The target is bacterial tyrosine phenol-lyase, and the sequence used here may represent a single domain of the enzyme. The site combines a largely hydrophobic helical patch, a strand whose backbone is available for pairing, and loops bearing aromatic and charged side chains.

Target sequence: MSVREMEAMAVGIEETLDFDNICQGPQFIAFMVDQLLKRGIPVVTPAGGLGCHLNAKAFLAHLPQNQYPSGALASALFIVSGIRGMERGTISEQRDENGVEPLANCELLRLAMPRRVYTMSQVLFAVDRIDWLYKNRQLIGGLEWEEEPEILRFFFGRLKPIGNWQEVLLAKFTEDFPDSK

The starting design is a 75-residue minibinder: SFFFDDYDSEYARRLDDFLEEKYGINAFVAADDDGNFYMVIFFDKNGELVIFVFYAYDDDDLEEALEFLDDYLNR

All structures and effects on binding described here are computed, not measured.

The first step introduces Phe3Trp and Phe28Gln into the binder. Phe3, in a loop, contacts target Ile83 and Arg84 and makes a backbone hydrogen bond to Tyr118, while Phe28, in the first strand, rests against target Phe78 and Arg84. The variant is far inferior by the score. It cannot be placed reliably on the target, so no contacts explain the loss.

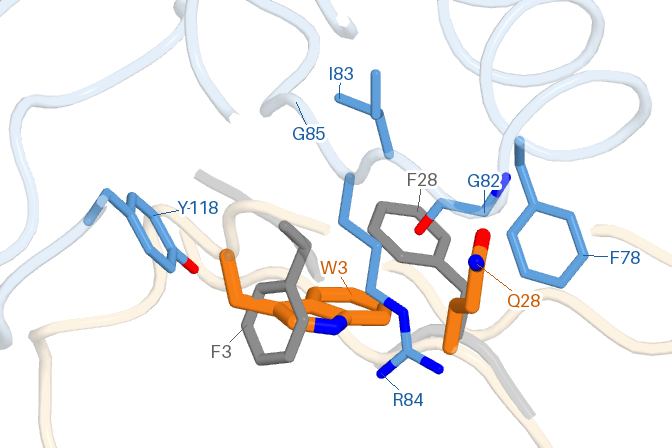
Phe3Trp and Phe28Gln, overlaid on the earlier pose near target Phe78, Ile83 and Arg84, with old side chains gray, new ones orange and target residues blue. Dashes in these pictures mark polar contacts in a single prediction; the text goes by what most predictions agree on, which may be fewer bonds.

The next step pairs Asp6Glu with Phe68Tyr. Loop residue Asp6 grazes target Ala112, and Phe68, in the binder's second helix, lies against target Phe156. Predicted binding is essentially unchanged, and the starting design is retained. Glu6 forms a salt bridge with target Arg110, and Tyr68 hydrogen-bonds to target Glu147 and Arg158. These polar contacts may only repay the cost of displacing water.

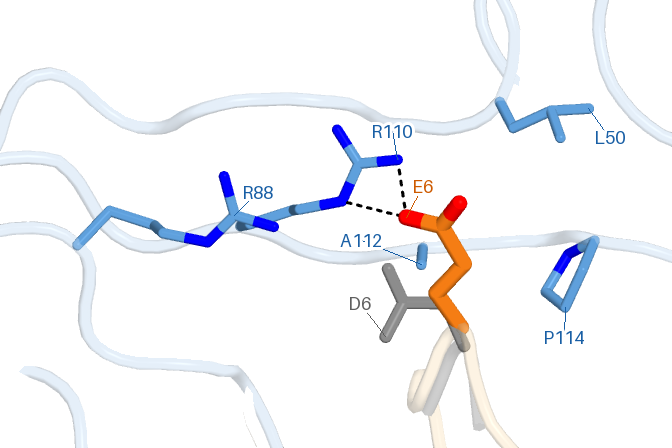
Asp6Glu beside target Arg110 and Ala112.

Phe3Met and Phe54Gln replace the loop ring beside target Ile83 and Arg84 and a third-strand ring touching target Phe156. Together they are predicted to impair binding severely. No dependable pose emerges; the loss of aromatic packing is a plausible cause, though it cannot be assigned to either position.

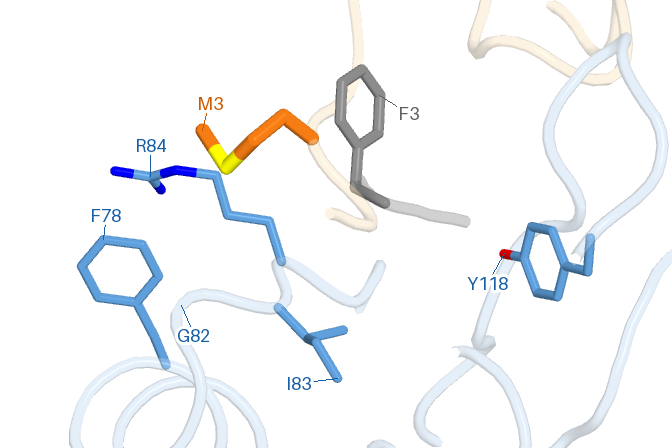
Phe3Met near target Ile83, Arg84 and Tyr118.

Phe28Ala removes the ring facing target Phe78 and Arg84, while Phe37Tyr adds a hydroxyl to a second-strand ring contacting target Met86, Ile91, Ser92 and Phe155. This variant is superior by the score and becomes the best design so far. Ala28 still touches both partners, and Tyr37 hydrogen-bonds to target Glu87 while staying against Met86 and Ser92. A large side chain appears unnecessary at 28, and the hydroxyl probably suits the nearby carboxylate, but the two contributions are not separated.

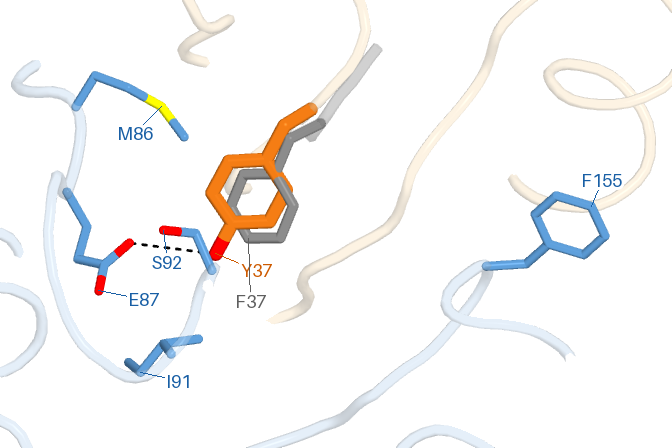
Phe37Tyr among target Met86, Glu87 and Ser92.

On this background, Phe54Ile and Tyr55Asn alter the third strand, where Phe54 meets target Phe156 and Tyr55 hydrogen-bonds to the backbone of target Ser92. The pair is predicted to impair binding and is dropped. Ile54 still meets target Phe156, and Asn55 contacts target Phe155 and pairs with its backbone, but the bond to Ser92 is gone. The shorter side chains probably lack the reach and surface of the rings.

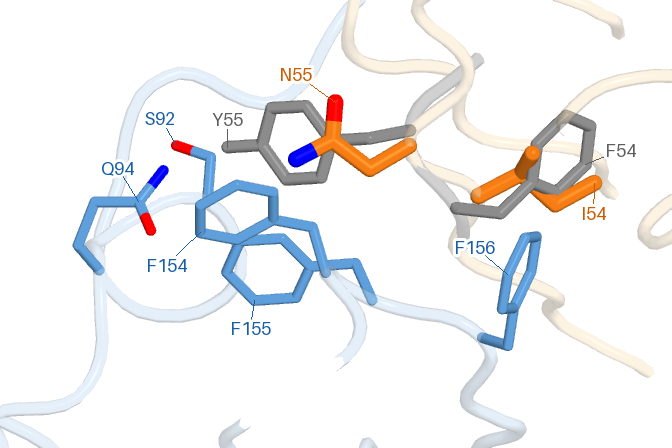
Tyr55Asn and Phe54Ile with target Ser92, Phe155 and Phe156.

The following step combines Phe42Tyr and Phe68Arg. Phe42, in the second strand, scarcely reaches target Phe78, whereas Phe68 now lies against target Glu147 and Phe156. The mutations are predicted to improve binding, and both join the best design so far. Tyr42 remains peripheral, while Arg68 forms a salt bridge with target Glu150 and lies along Phe154 and Phe156. Arginine plausibly suits this patch by offering a long chain to the rings and a positive charge to the acid, although Tyr42 may also contribute.

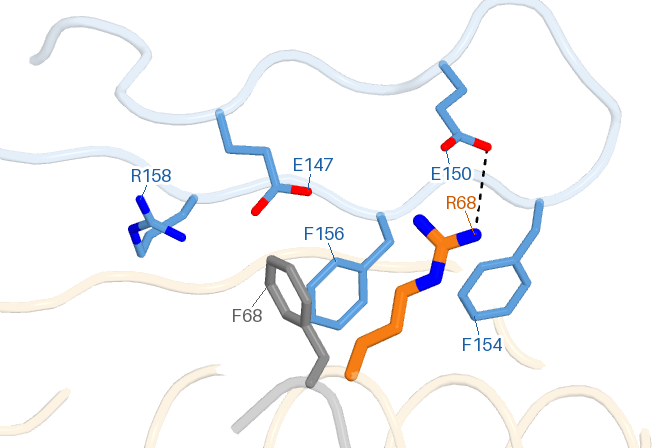
Phe68Arg near target Glu150, Phe154 and Phe156.

Phe43Ile and Val53Trp come next. Second-strand Phe43 covers target Phe78 and Ile79, and third-strand Val53 sits among target Ile91, Trp145 and Leu159, pairing with the backbone of Gly157. By the score, the result is far inferior. Ile43 hardly reaches its partners, while Trp53 keeps the backbone bond but lies against target Glu87, Ile91 and Ser92. Binder Tyr37 loses its contacts, which suggests that the indole crowds it out.

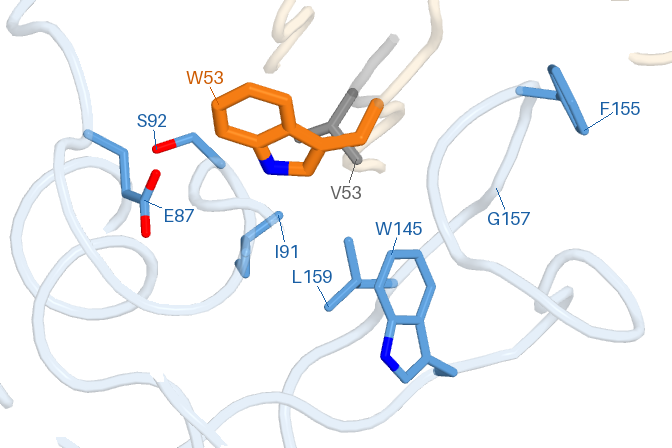
Val53Trp among target Glu87, Ile91, Ser92 and Trp145.

Phe2Tyr changes a loop residue that only brushes target Gly82, and Arg68Ile replaces the side chain engaging target Glu150, Phe154 and Phe156. Binding is predicted to be greatly impaired. The binder adopts a different pose, with Tyr2 against target Tyr118 and Ile68 still on the two target rings. Losing the salt bridge may matter, but the rearrangement obscures the cause.

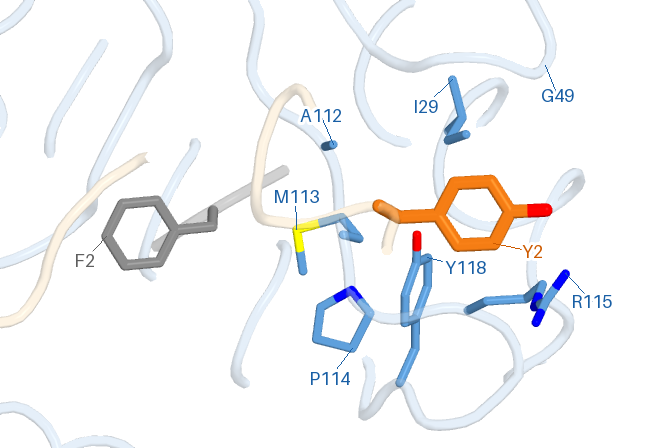
Phe2Tyr near target Pro114 and Tyr118, with the old binder overlaid on the new pose.

Asn26Ile and Tyr55Val affect a loop residue at the fringe of target Phe78 and the tyrosine linking target Ser92 and Phe155. The score places this variant far below the best design so far. Ile26 stays marginal, and Val55 keeps its packing and backbone pairing with target Phe155 but cannot bond to Ser92. As with asparagine here, the missing bond is a likely contributor.

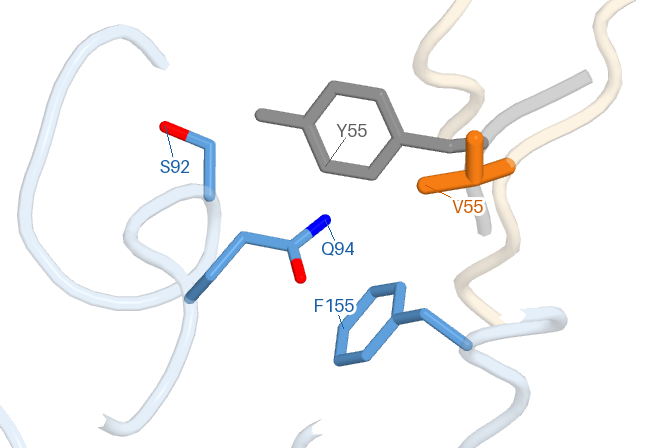
Tyr55Val beside target Ser92, Gln94 and Phe155.

Another step joins Phe3Tyr to Glu48Lys. Phe3 now nestles against target Ile83, Gln122 and Phe125, and third-strand Glu48 sits near the like-charged target Glu167. The combination is predicted to impair binding strongly. Tyr3 retains only target Ile83 among these partners and makes a backbone hydrogen bond to Tyr118, while Lys48 finds no stable partner. The hydroxyl may fit poorly in a largely nonpolar spot, and the charge reversal yields no compensating salt bridge.

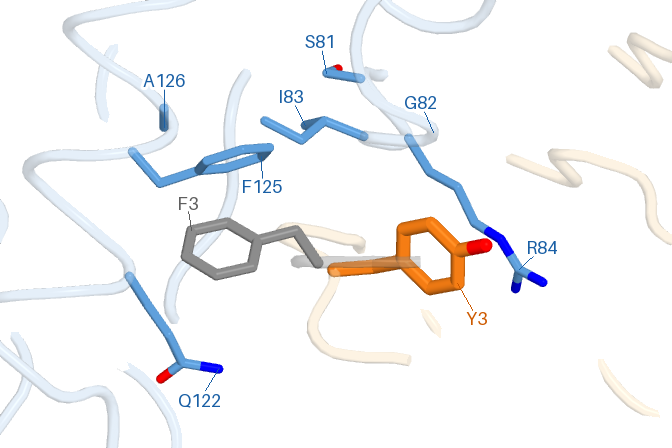
Phe3Tyr with target Ile83, Gln122 and Phe125.

Phe43Tyr modifies the ring on target Phe78 and Ile79, and Phe52Leu replaces a third-strand ring on target Phe156 and Arg158. The variant proves far inferior by the score. Tyr43 keeps only target Phe78, whereas Leu52 keeps both partners. The binder's second helix also trades some packing for new contacts. Poorer hydrophobic fit is possible, but these modest changes do not account for so large a loss.

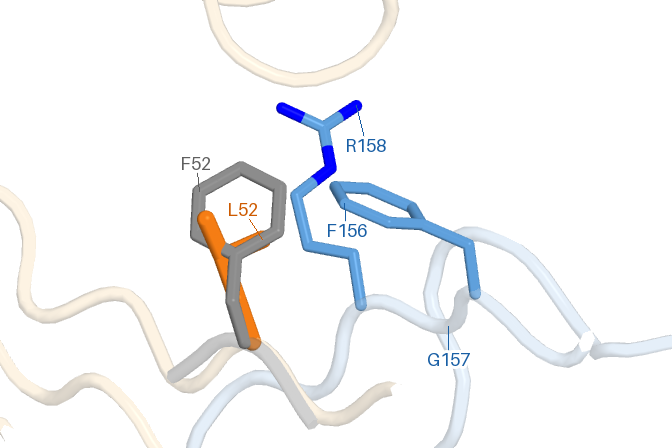
Phe52Leu against target Phe156 and Arg158.

Ala30Trp enlarges a first-strand residue touching target Met86, and Arg68His replaces the partner of target Glu150, Phe154 and Phe156. A large impairment of binding is predicted. Trp30 spreads over target Arg84, Gly85 and Met86 and hydrogen-bonds to the Gly85 backbone, but binder Tyr37 and Met39 lose their hold on target Met86. His68 bonds to target Glu147 and keeps Phe156, giving up Glu150 and Phe154. The new contacts probably displace more useful ones.

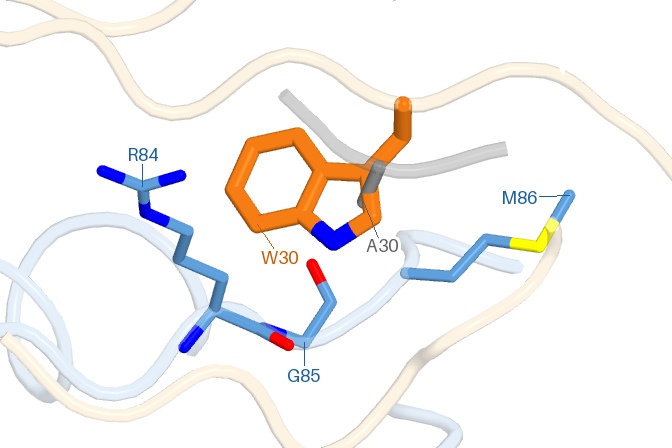
Ala30Trp over target Arg84, Gly85 and Met86.

Ile41Trp is then tried with Phe52Leu. Second-strand Ile41 contacts target Ala74 and Phe78, and Phe52 lies on target Phe156 and Arg158. The result is inferior by the score. Trp41 adds packing and a hydrogen bond with target Ser75, and Leu52 again keeps its partners, but binder Phe43 loses target Ile79. Both variants containing Leu52 also lose that contact, so either feature could be responsible.

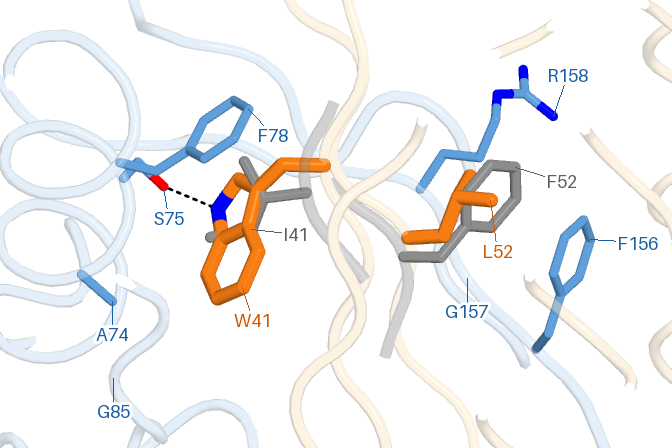
Ile41Trp and Phe52Leu with target Ser75, Phe78, Phe156 and Arg158.

Ala28Pro and Ala30Arg replace two small first-strand residues, one facing target Phe78 and Arg84, the other target Met86. They are predicted to impair binding severely, and no reliable placement is found. Proline may disrupt the strand because it lacks a backbone amide hydrogen, and arginine may be too bulky or be repelled by target Arg84.

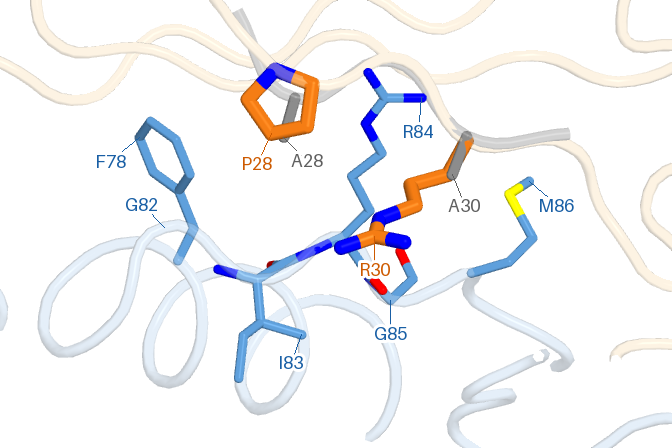
Ala30Arg and Ala28Pro, overlaid on the earlier pose near target Phe78, Arg84 and Met86.

Val29Leu accompanies the reversion Tyr37Phe. First-strand Val29 makes only glancing contact with target Arg84, while Tyr37 touches target Met86 and Ser92 and bonds to Glu87. By the score, this design is inferior. Leu29 remains marginal, and Phe37 contacts target Met86, Ile91 and Ser92 without the hydrogen bond. This supports a role for the hydroxyl, although an effect of Leu29 on the binder's fold is not excluded.

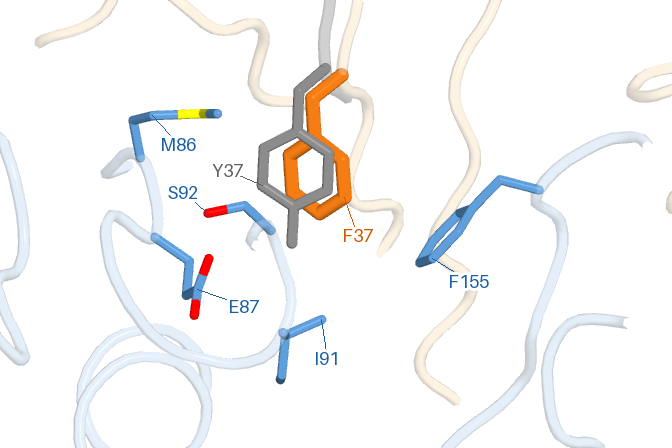
Tyr37Phe among target Met86, Glu87, Ile91 and Ser92.

Tyr42Lys and Leu49Phe change a residue at the edge of target Phe78 and a third-strand leucine set among target Phe78, Ile79 and Pro161. The variant is far inferior by the score. Without a trustworthy pose the cause is uncertain: phenylalanine may overfill the leucine's space, or lysine may destabilize the binder.

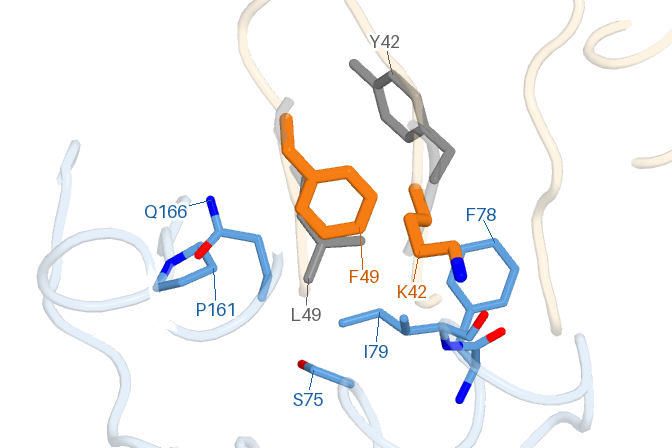
Leu49Phe and Tyr42Lys, overlaid on the earlier pose near target Phe78, Ile79 and Pro161.

The best design overall carries Phe28Ala, Phe37Tyr, Phe42Tyr and Phe68Arg. It is superior to the starting design by the score, and its interface is predicted with confidence.

Final sequence: SFFFDDYDSEYARRLDDFLEEKYGINAAVAADDDGNYYMVIYFDKNGELVIFVFYAYDDDDLEEALERLDDYLNR

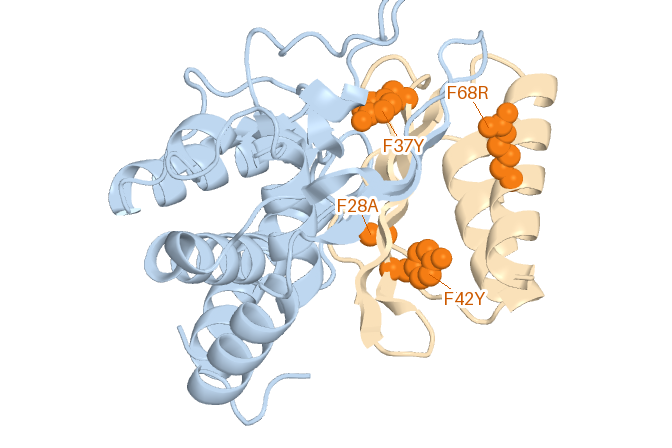
The final complex, with the target pale blue, the binder pale orange and side chains that differ from the start shown as orange spheres.

The predictions favor a binder whose third strand pairs with the target backbone, through Ile51, Val53 and Tyr55 opposite target Leu159, Gly157 and Phe155. Along this strand they favor a compact side chain at 53, rings at 52 and 54, and a tyrosine at 55 that reaches target Ser92. Binder Ile41, Phe43 and Leu49 provide nonpolar cover for the helix bearing target Phe78 and Ile79, while binder Phe3 and Phe4 cover target Ile83. Alanine is sufficient at binder positions 28 and 30. The polar groups associated with improvement belong to side chains that also pack: binder Tyr37 beside target Glu87, and binder Arg68 reaching target Glu150 across Phe154 and Phe156.

Because the mutations come in pairs, preferences at single positions remain inferences. With that limit, the predictions disfavor added bulk at binder positions 30, 41, 49 and 53, proline in the first strand, and replacement of the rings at 3, 43, 52, 54 and 55. Extra hydrogen bonds or salt bridges do not by themselves ensure better predicted binding, particularly when neighboring residues lose their packing in exchange.